Tuning a nanobody against ferrous iron transport protein A

The starting design was a 123-residue nanobody modelled against ferrous iron transport protein A from the Bacteroidota/Chlorobiota group. Its CDR3 ran alongside a target strand and reached nearby helices, while its framework and CDR2 covered another strand and the loop after it. All structures and binding outcomes here came from computation, not measurement.

Target: MEKRTLDNAKKGRYITILGLPQGMVKVQMIRLGISEGDRIFCLERLPGGTVVIQKNRQEIAMGYELARQILISEDL

Starting nanobody: QVQLVESGGGLVQAGGSLRLSCAASGRTSSIDIVGWFRQAPGKERESVAAIRLSDGTAHYADSVKGRFTISRDNSKNTVYLQMNSLKPEDTAVYYCAALPPDGDGYVYVKLYWGQGTQVTVSS

Predicted structure:
């Protein structure tokens, strides 16, 4: 299994969160209901590196600088 | 509470130009990023261009670089997509989407979508 970051997730695929950076990012993601071990769907990608994920019908977008700090594995 | 309305679509001959508008209303002060997307019949929706409203930084999909220009007019709460050198492959429904920042600036919650405007490029 190759380690990847969220900015490289492919649209239309599920991914599993392996690691969140410490501090405010982790707190904010947990507040939004996303934690390590969660399986999420990559809904959209925008030019410039913004990635949109979906869990439980909640859409969350993250810019490139944030997305590249989140470790993932690809499922399916 | 943000509403987006696309306009400016239509029928145009290959090699022609169109300018699309995405007008925002409601809580528009919360919008930071606006993106244009398109979807042709039988294909997945794809991103086309995005702009950050605060500084005007723009990015483009490779398929449209050099032909399309995204711009903003913050006084009118409107984002434009200038489409030049149009090809039949550009035929699609074009959508705009807005991403308001979350209060801490790390993530954006919920995308707001417009209804779409049809662009048809005939050969």
């Amino acid at each position: 299994m190759e380690k990847r970051t969220l900015d490289n997730a492919k649209k239309g695929r599920y991914i599993t969160i392996l690691g969140l950076p410490q501090g405010m990012v982790k707190v904010q993601m947990i507040r939004l209901g996303i934690s390590e071990g969660d399986r999420i769907f990559c809904l959209e990608r925008l030019p410039g590196g913004t990635v949109v994920i979906q869990k439980n019908r909640q859409e969350i977008a993250m810019g490139y600088e944030l997305a590249r700090q989140i470790l993932i594995s690809e499922d399916l | 509470q943000v509403q987006l309305v696309e306009s400016g679509g239509g029928l145009v001959q290959a090699g022609g130009s169109l300018r699309l508008s995405c007008a925002a209303s409601g809580r528009t002060s919360s919008i930071d990023i606006v993106g244009w997307f398109r979807q042709a019949p039988g294909k997945e929706r794809e991103s086309v261009a995005a702009i950050r409203l605060s500084d005007g930084t723009a990015h483009y999909a490779d398929s449209v670089k050099g032909r399309f220009t995204i711009s903003r007019d913050n006084s009118k709460n409107t984002v434009y997509l200038q489409m030049n050198s149009l090809k039949p492959e550009d035929t699609a429904v074009y959508y705009c989407a807005a991403l308001p920042p979350d209060g801490d600036g790390y993530v954006y919650v919920k995308l707001y979508w417009g209804q779409g405007t049809q662009v048809t490029v005939s050969s």

Numbering is sequential along each chain and follows no antibody scheme. In CDR3, Y108 and K110 formed backbone hydrogen bonds with target A61 and E59. Framework F37 rested on target E44 and L46, and the nanobody's R45 made a salt bridge to E44. Each variant was built on, and compared with, the best design so far, called the parent.

The first variant combined Y to V at position 108 with V to R at position 109. Y108 had paired with the backbone of target A61, and V109 had leaned on target L32. Predicted affinity was lower, and the nanobody could not be placed reliably. Losing the ring or bringing a charge near leucine could each have been responsible.

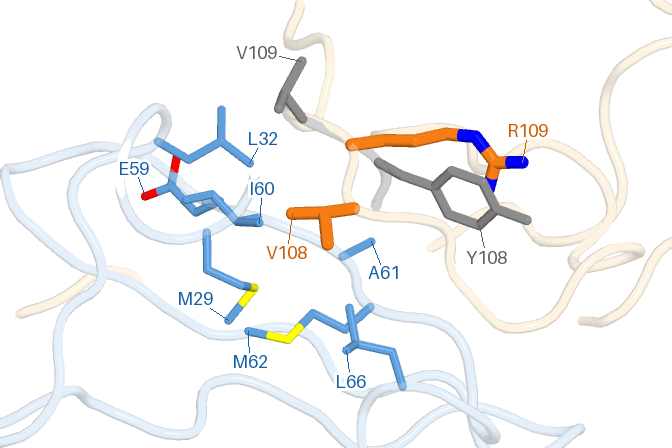
Y to V at position 108 and V to R at position 109 near target L32 and A61, with old side chains gray, new ones orange and target residues blue. Dashes in these pictures mark polar contacts in a single prediction; the text follows the consensus of the predictions, so the two can differ.

Next came V to P at position 107, where the CDR3 valine only grazed a mostly nonpolar target patch including M29, L32 and L66. The mutation was predicted to be tolerated, with no gain, and was not kept. Proline sat against target Q28, M29, L32, M62 and L66, so closer contact alone was apparently not enough.

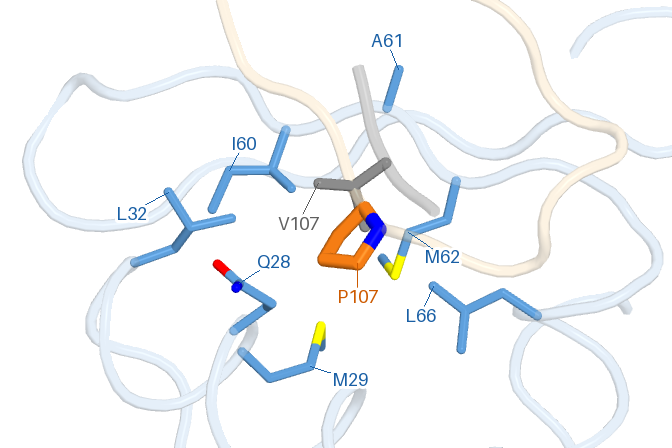
V to P at position 107, with target Q28, M29, L32, M62 and L66.

L to Y at position 99 replaced a CDR3 leucine that lightly brushed target L46, T50 and A61. Predicted affinity was about the same, and leucine stayed. The tyrosine reached target L46, V52 and A61, and nanobody S47 also met L46, but these contacts brought no evident benefit.

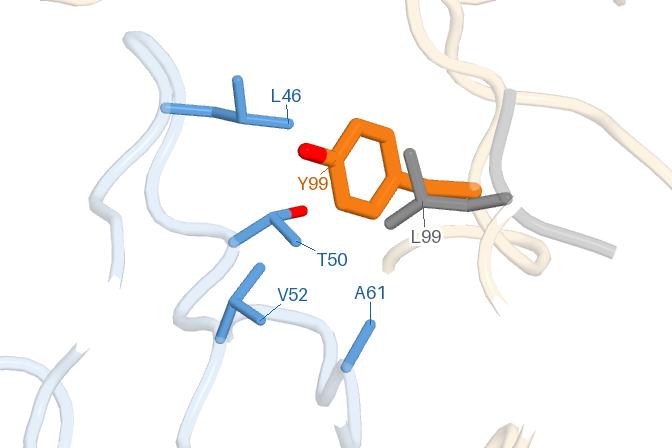
L to Y at position 99, with target L46, T50, V52 and A61.

V to I at position 107 enlarged the valine lying loosely near target Q28, M29 and L66. This was predicted to be neutral, so the parent stood. Isoleucine contacted Q28 and L66, nanobody A50 met target L46, and Y106 gained a backbone bond to target G63 and contact with E65. The contacts do not explain the lack of improvement.

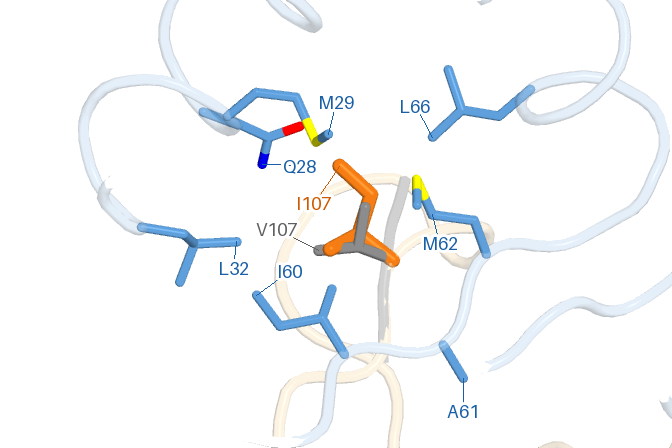
V to I at position 107, with target Q28, M29, L32 and L66.

D to Y at position 102 changed a CDR3 aspartate that had no lasting contact with the target. Predicted affinity was higher, and this variant became the parent. The pose shifted, with tyrosine hydrogen bonding to target T50 and lying against T50, M62 and G63. Nanobody Y106 reached target L32 and I60, and V107 paired with the backbone of target A61. A large ring with a hydroxyl probably engaged surface that the short, charged aspartate could not.

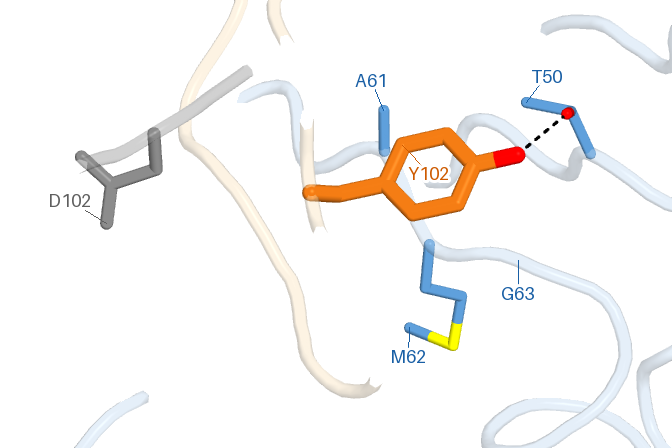
D to Y at position 102 near target T50, M62 and G63, with the old nanobody laid onto the new pose.

P to K at position 101 was then paired with V to I at position 107. The proline had no stable target partner, while the valine bonded to the backbone of target A61. The pair was predicted to be strongly advantageous, and both mutations were carried forward. The pose moved again: I107 settled against target M29 and L66, and Y102 left target T50 and M62 for the helix residues Q28 and L32. K101 made no persistent contact. Removing proline may have freed the loop while isoleucine filled a nonpolar patch, but neither can take the credit alone.

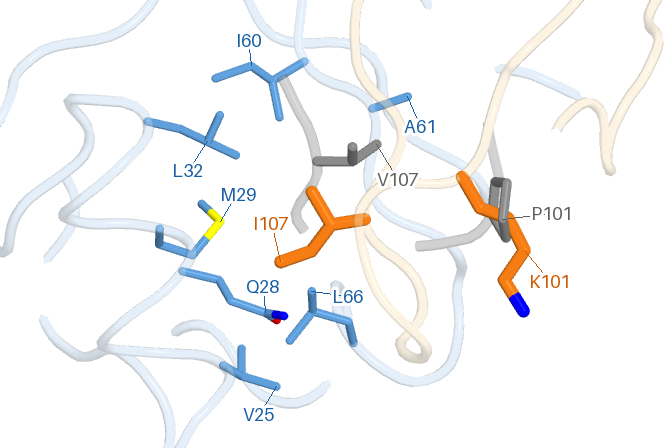
P to K at position 101 and V to I at position 107, with target Q28, M29, L32 and L66 and the old nanobody laid onto the new pose.

Another variant joined Y to D at position 106 with L to V at position 111, both in CDR3. In this parent, Y106 bonded to the backbone of target G63 and touched E65, while L111 lay on target V52 and E59. Predicted affinity was essentially unchanged, and neither was kept. D106 preserved the G63 bond, suggesting that the ring was dispensable, and V111 retained only E59. Nanobody V109 lost target I60, perhaps offset by a backbone bond from K110 to target E59 and contact between W113 and target E44.

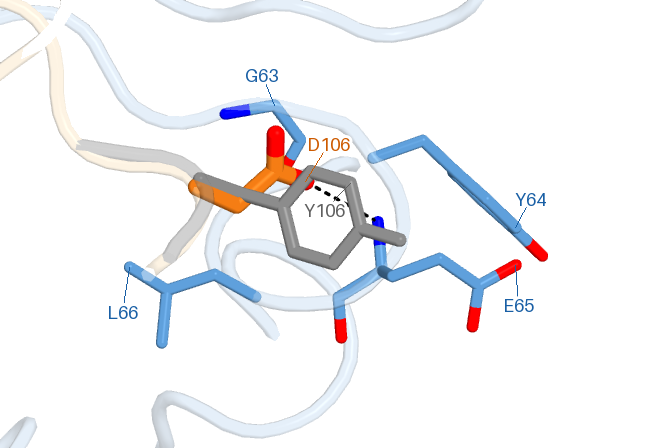
Y to D at position 106, with target G63, Y64, E65 and L66.

Y to G at position 106 removed the side chain that touched target E65. The mutation was predicted to be advantageous and entered the parent. Glycine kept just the backbone bond to target G63. Its flexibility may have let the loop make that bond with less strain.

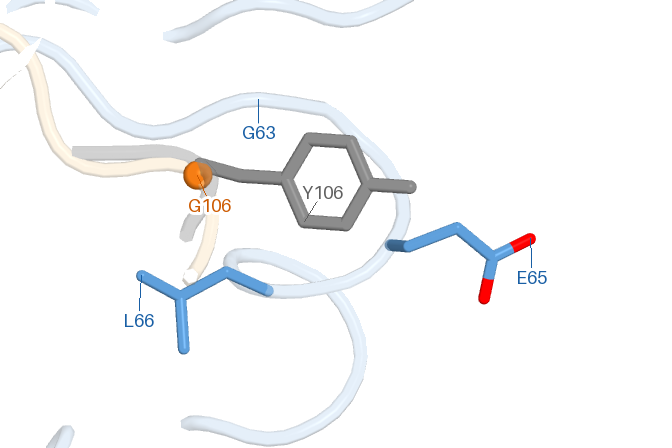
Y to G at position 106, with target G63, E65 and L66.

In CDR2, H to R at position 59 replaced a histidine resting on the target loop at P47 and G48. Predicted affinity held level, and histidine stayed. Arginine covered the same residues, so either side chain seemed able to span this loop.

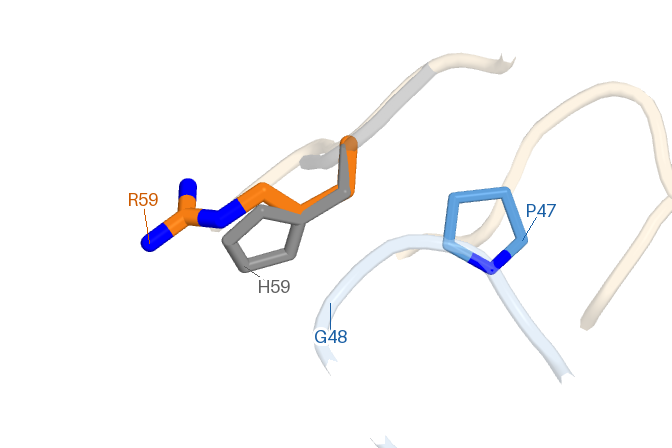
H to R at position 59, with target P47 and G48.

Y to W at position 108 altered a residue that both lay against target A61 and bonded to its backbone. Predicted affinity was much lower, leaving the parent in place. No dependable binding arrangement emerged; the bulkier ring may not have fitted beside the paired backbones.

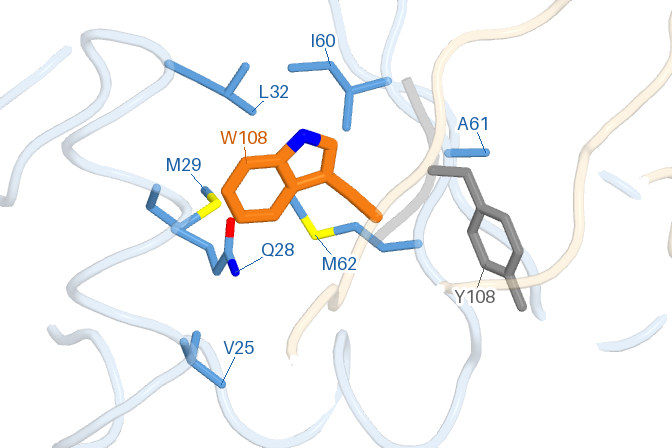
Y to W at position 108, with target I60, A61 and M62.

Y to I at position 102 exchanged the ring lying across target Q28 and L32 for a branched side chain. This was predicted to be severely damaging and was dropped. Isoleucine only skimmed L32, and nanobody V109 lost target I60, although L99 gained target L46. Nonpolar character evidently could not replace tyrosine's reach and flat face.

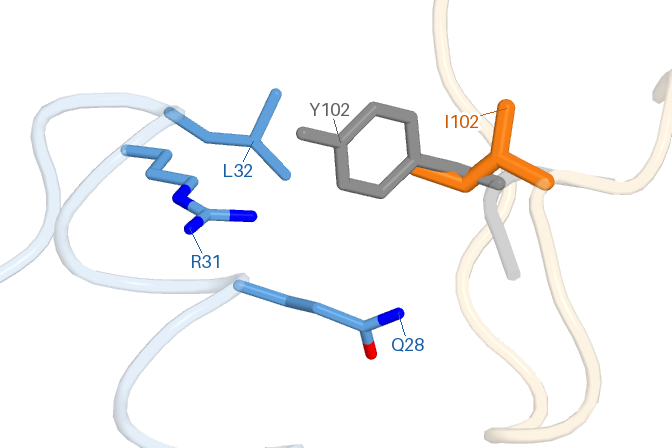
Y to I at position 102, with target Q28, R31 and L32.

I to Y at position 107 put a ring where isoleucine met target M29 and L66. The variant had far lower predicted affinity and was discarded. Tyrosine kept only L66. Although nanobody L99 gained target L46, Y102 lost its helix contacts and V109 lost target I60, suggesting that the oversized residue pushed neighbouring parts of CDR3 away.

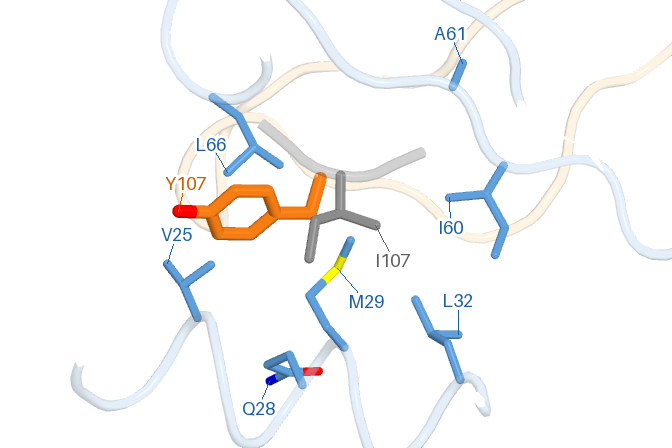
I to Y at position 107, with target M29, L32, I60 and L66.

L to V at position 99 shortened a leucine that by now rested on target A61. It was predicted to be highly damaging, so leucine remained. The complex could not be modelled with confidence. Since tyrosine had been tolerated in the starting design, valine's short reach or its branching next to the backbone may have been the problem.

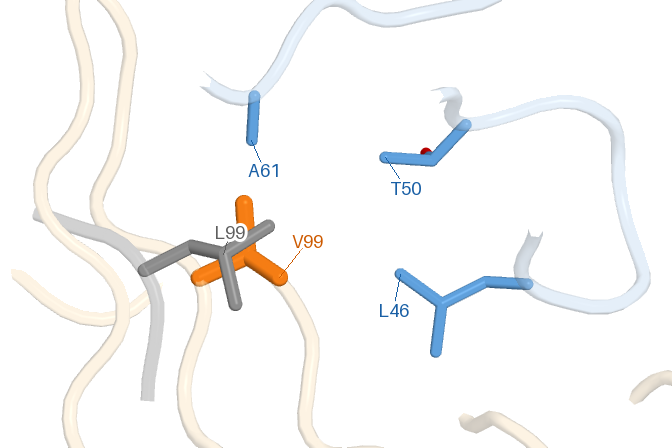
L to V at position 99, with target L46, T50 and A61.

In CDR1, I to Y at position 33 changed a residue in faint contact with target L46 and T50. Predicted affinity was lower, and the parent stood. Tyrosine merely brushed T50, a small difference that does not explain the loss.

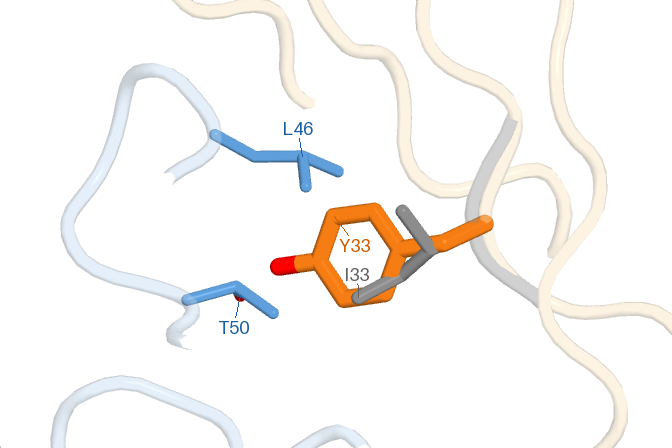
I to Y at position 33, with target L46 and T50.

Y to M at position 108 came with L to I at position 111. The tyrosine had engaged target A61, and the leucine target V52 and E59. Together they were predicted to be very damaging and were not kept. Both new residues preserved those contacts, M108 added target M62, and K110 bonded to the backbone of target E59. However, G106 lost its bond to target G63 and I107 lost target L66, so the cost may have arisen along the loop.

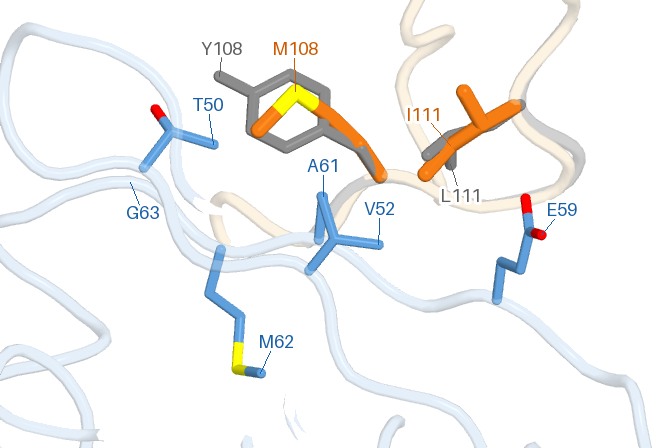
Y to M at position 108 and L to I at position 111, with target V52, E59, A61 and M62.

G to S at position 35, in CDR1, was combined with I to V at position 107. Glycine had scarcely reached target L46, while isoleucine spanned target M29 and L66. Predicted affinity came out lower, and both were dropped. Serine contacted L46, but valine held only M29. Losing L66 is a plausible cause, though serine may have contributed.

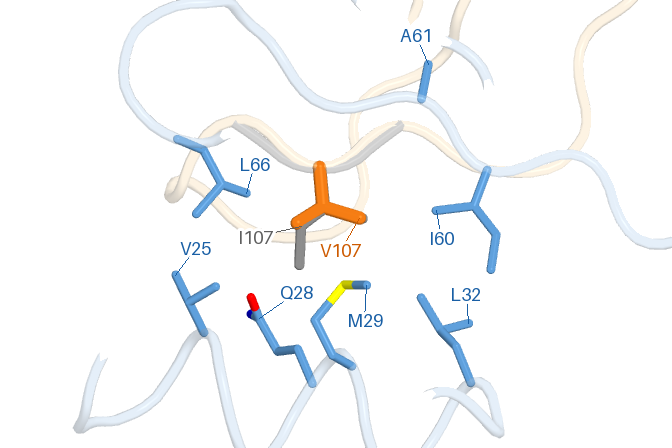
I to V at position 107, with target V25, M29, L32 and L66.

A to T at position 50 enlarged a CDR2 alanine that sat on target L46. The mutation was predicted to be damaging, and alanine stayed. Threonine kept L46 and hydrogen bonded to the backbone of target P47, but nanobody F37 and R45 lost their packing against target E44, and L99 lost target A61. The extra bulk probably nudged the surrounding surfaces apart.

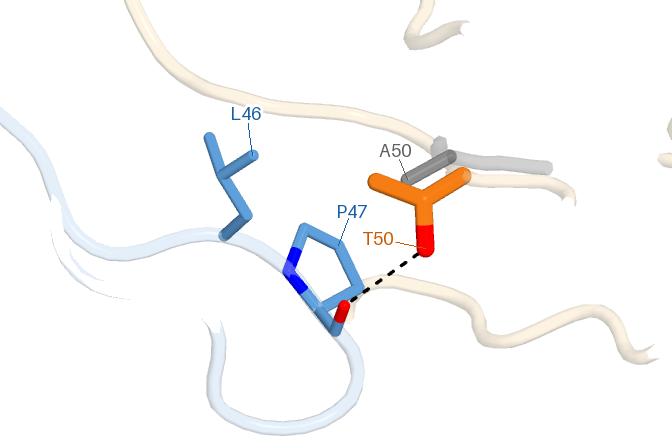
A to T at position 50, with target L46 and P47.

H to S at position 59 was paired with I to V at position 107. Histidine had covered target P47 and G48, and isoleucine target M29 and L66. Predicted affinity was far lower, and the parent was retained. Serine reached only P47, and valine was left with glancing contacts. Shrinking both side chains likely loosened two parts of the interface, though their shares cannot be separated.

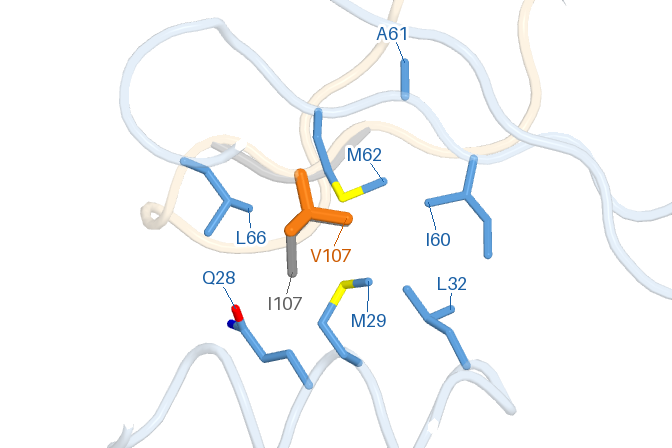
I to V at position 107, with target Q28, M29, L32 and L66.

The best design carried P to K at position 101, D to Y at position 102, Y to G at position 106 and V to I at position 107. Its predicted affinity was much higher than the starting design's, and its interface was modelled with confidence.

Final nanobody: QVQLVESGGGLVQAGGSLRLSCAASGRTSSIDIVGWFRQAPGKERESVAAIRLSDGTAHYADSVKGRFTISRDNSKNTVYLQMNSLKPEDTAVYYCAALPKYGDGGIYVKLYWGQGTQVTVSS

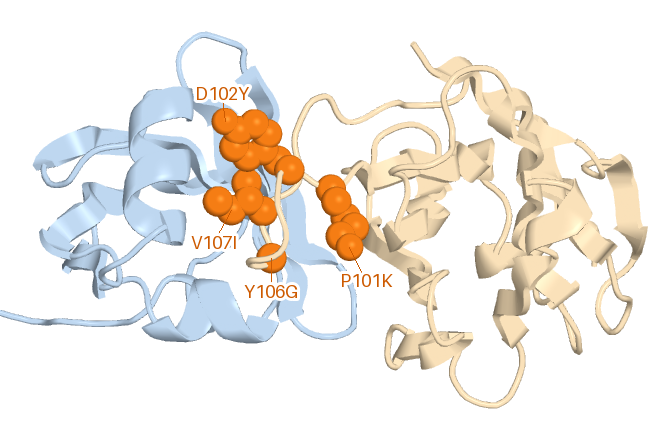
The final complex, with the target pale blue, the nanobody pale orange and side chains that differ from the start as orange spheres.

The predictions favored a CDR3 that bonded to the target backbone, through G106 to G63 and Y108 to A61, with largely nonpolar side chains around those bonds. They preferred tyrosine at 102 against target Q28 and L32, glycine at 106, and isoleucine at 107 to span target M29 and L66. Aliphatic residues completed this surface: L99 on target A61, V109 on target L32 and I60, and L111 on target V52 and E59. Outside CDR3, they favored a small alanine at 50 beside target L46, and histidine or arginine at 59 over target P47 and G48. Nanobody F37, R45 and S47 held the target from E44 to P47 but were never varied.

The predictions argued against extra bulk at 33 and 50, tyrosine at 107, tryptophan at 108, and smaller branched residues at 99 and 102. Added contacts alone were no sign of higher predicted affinity, especially when neighbouring residues lost theirs.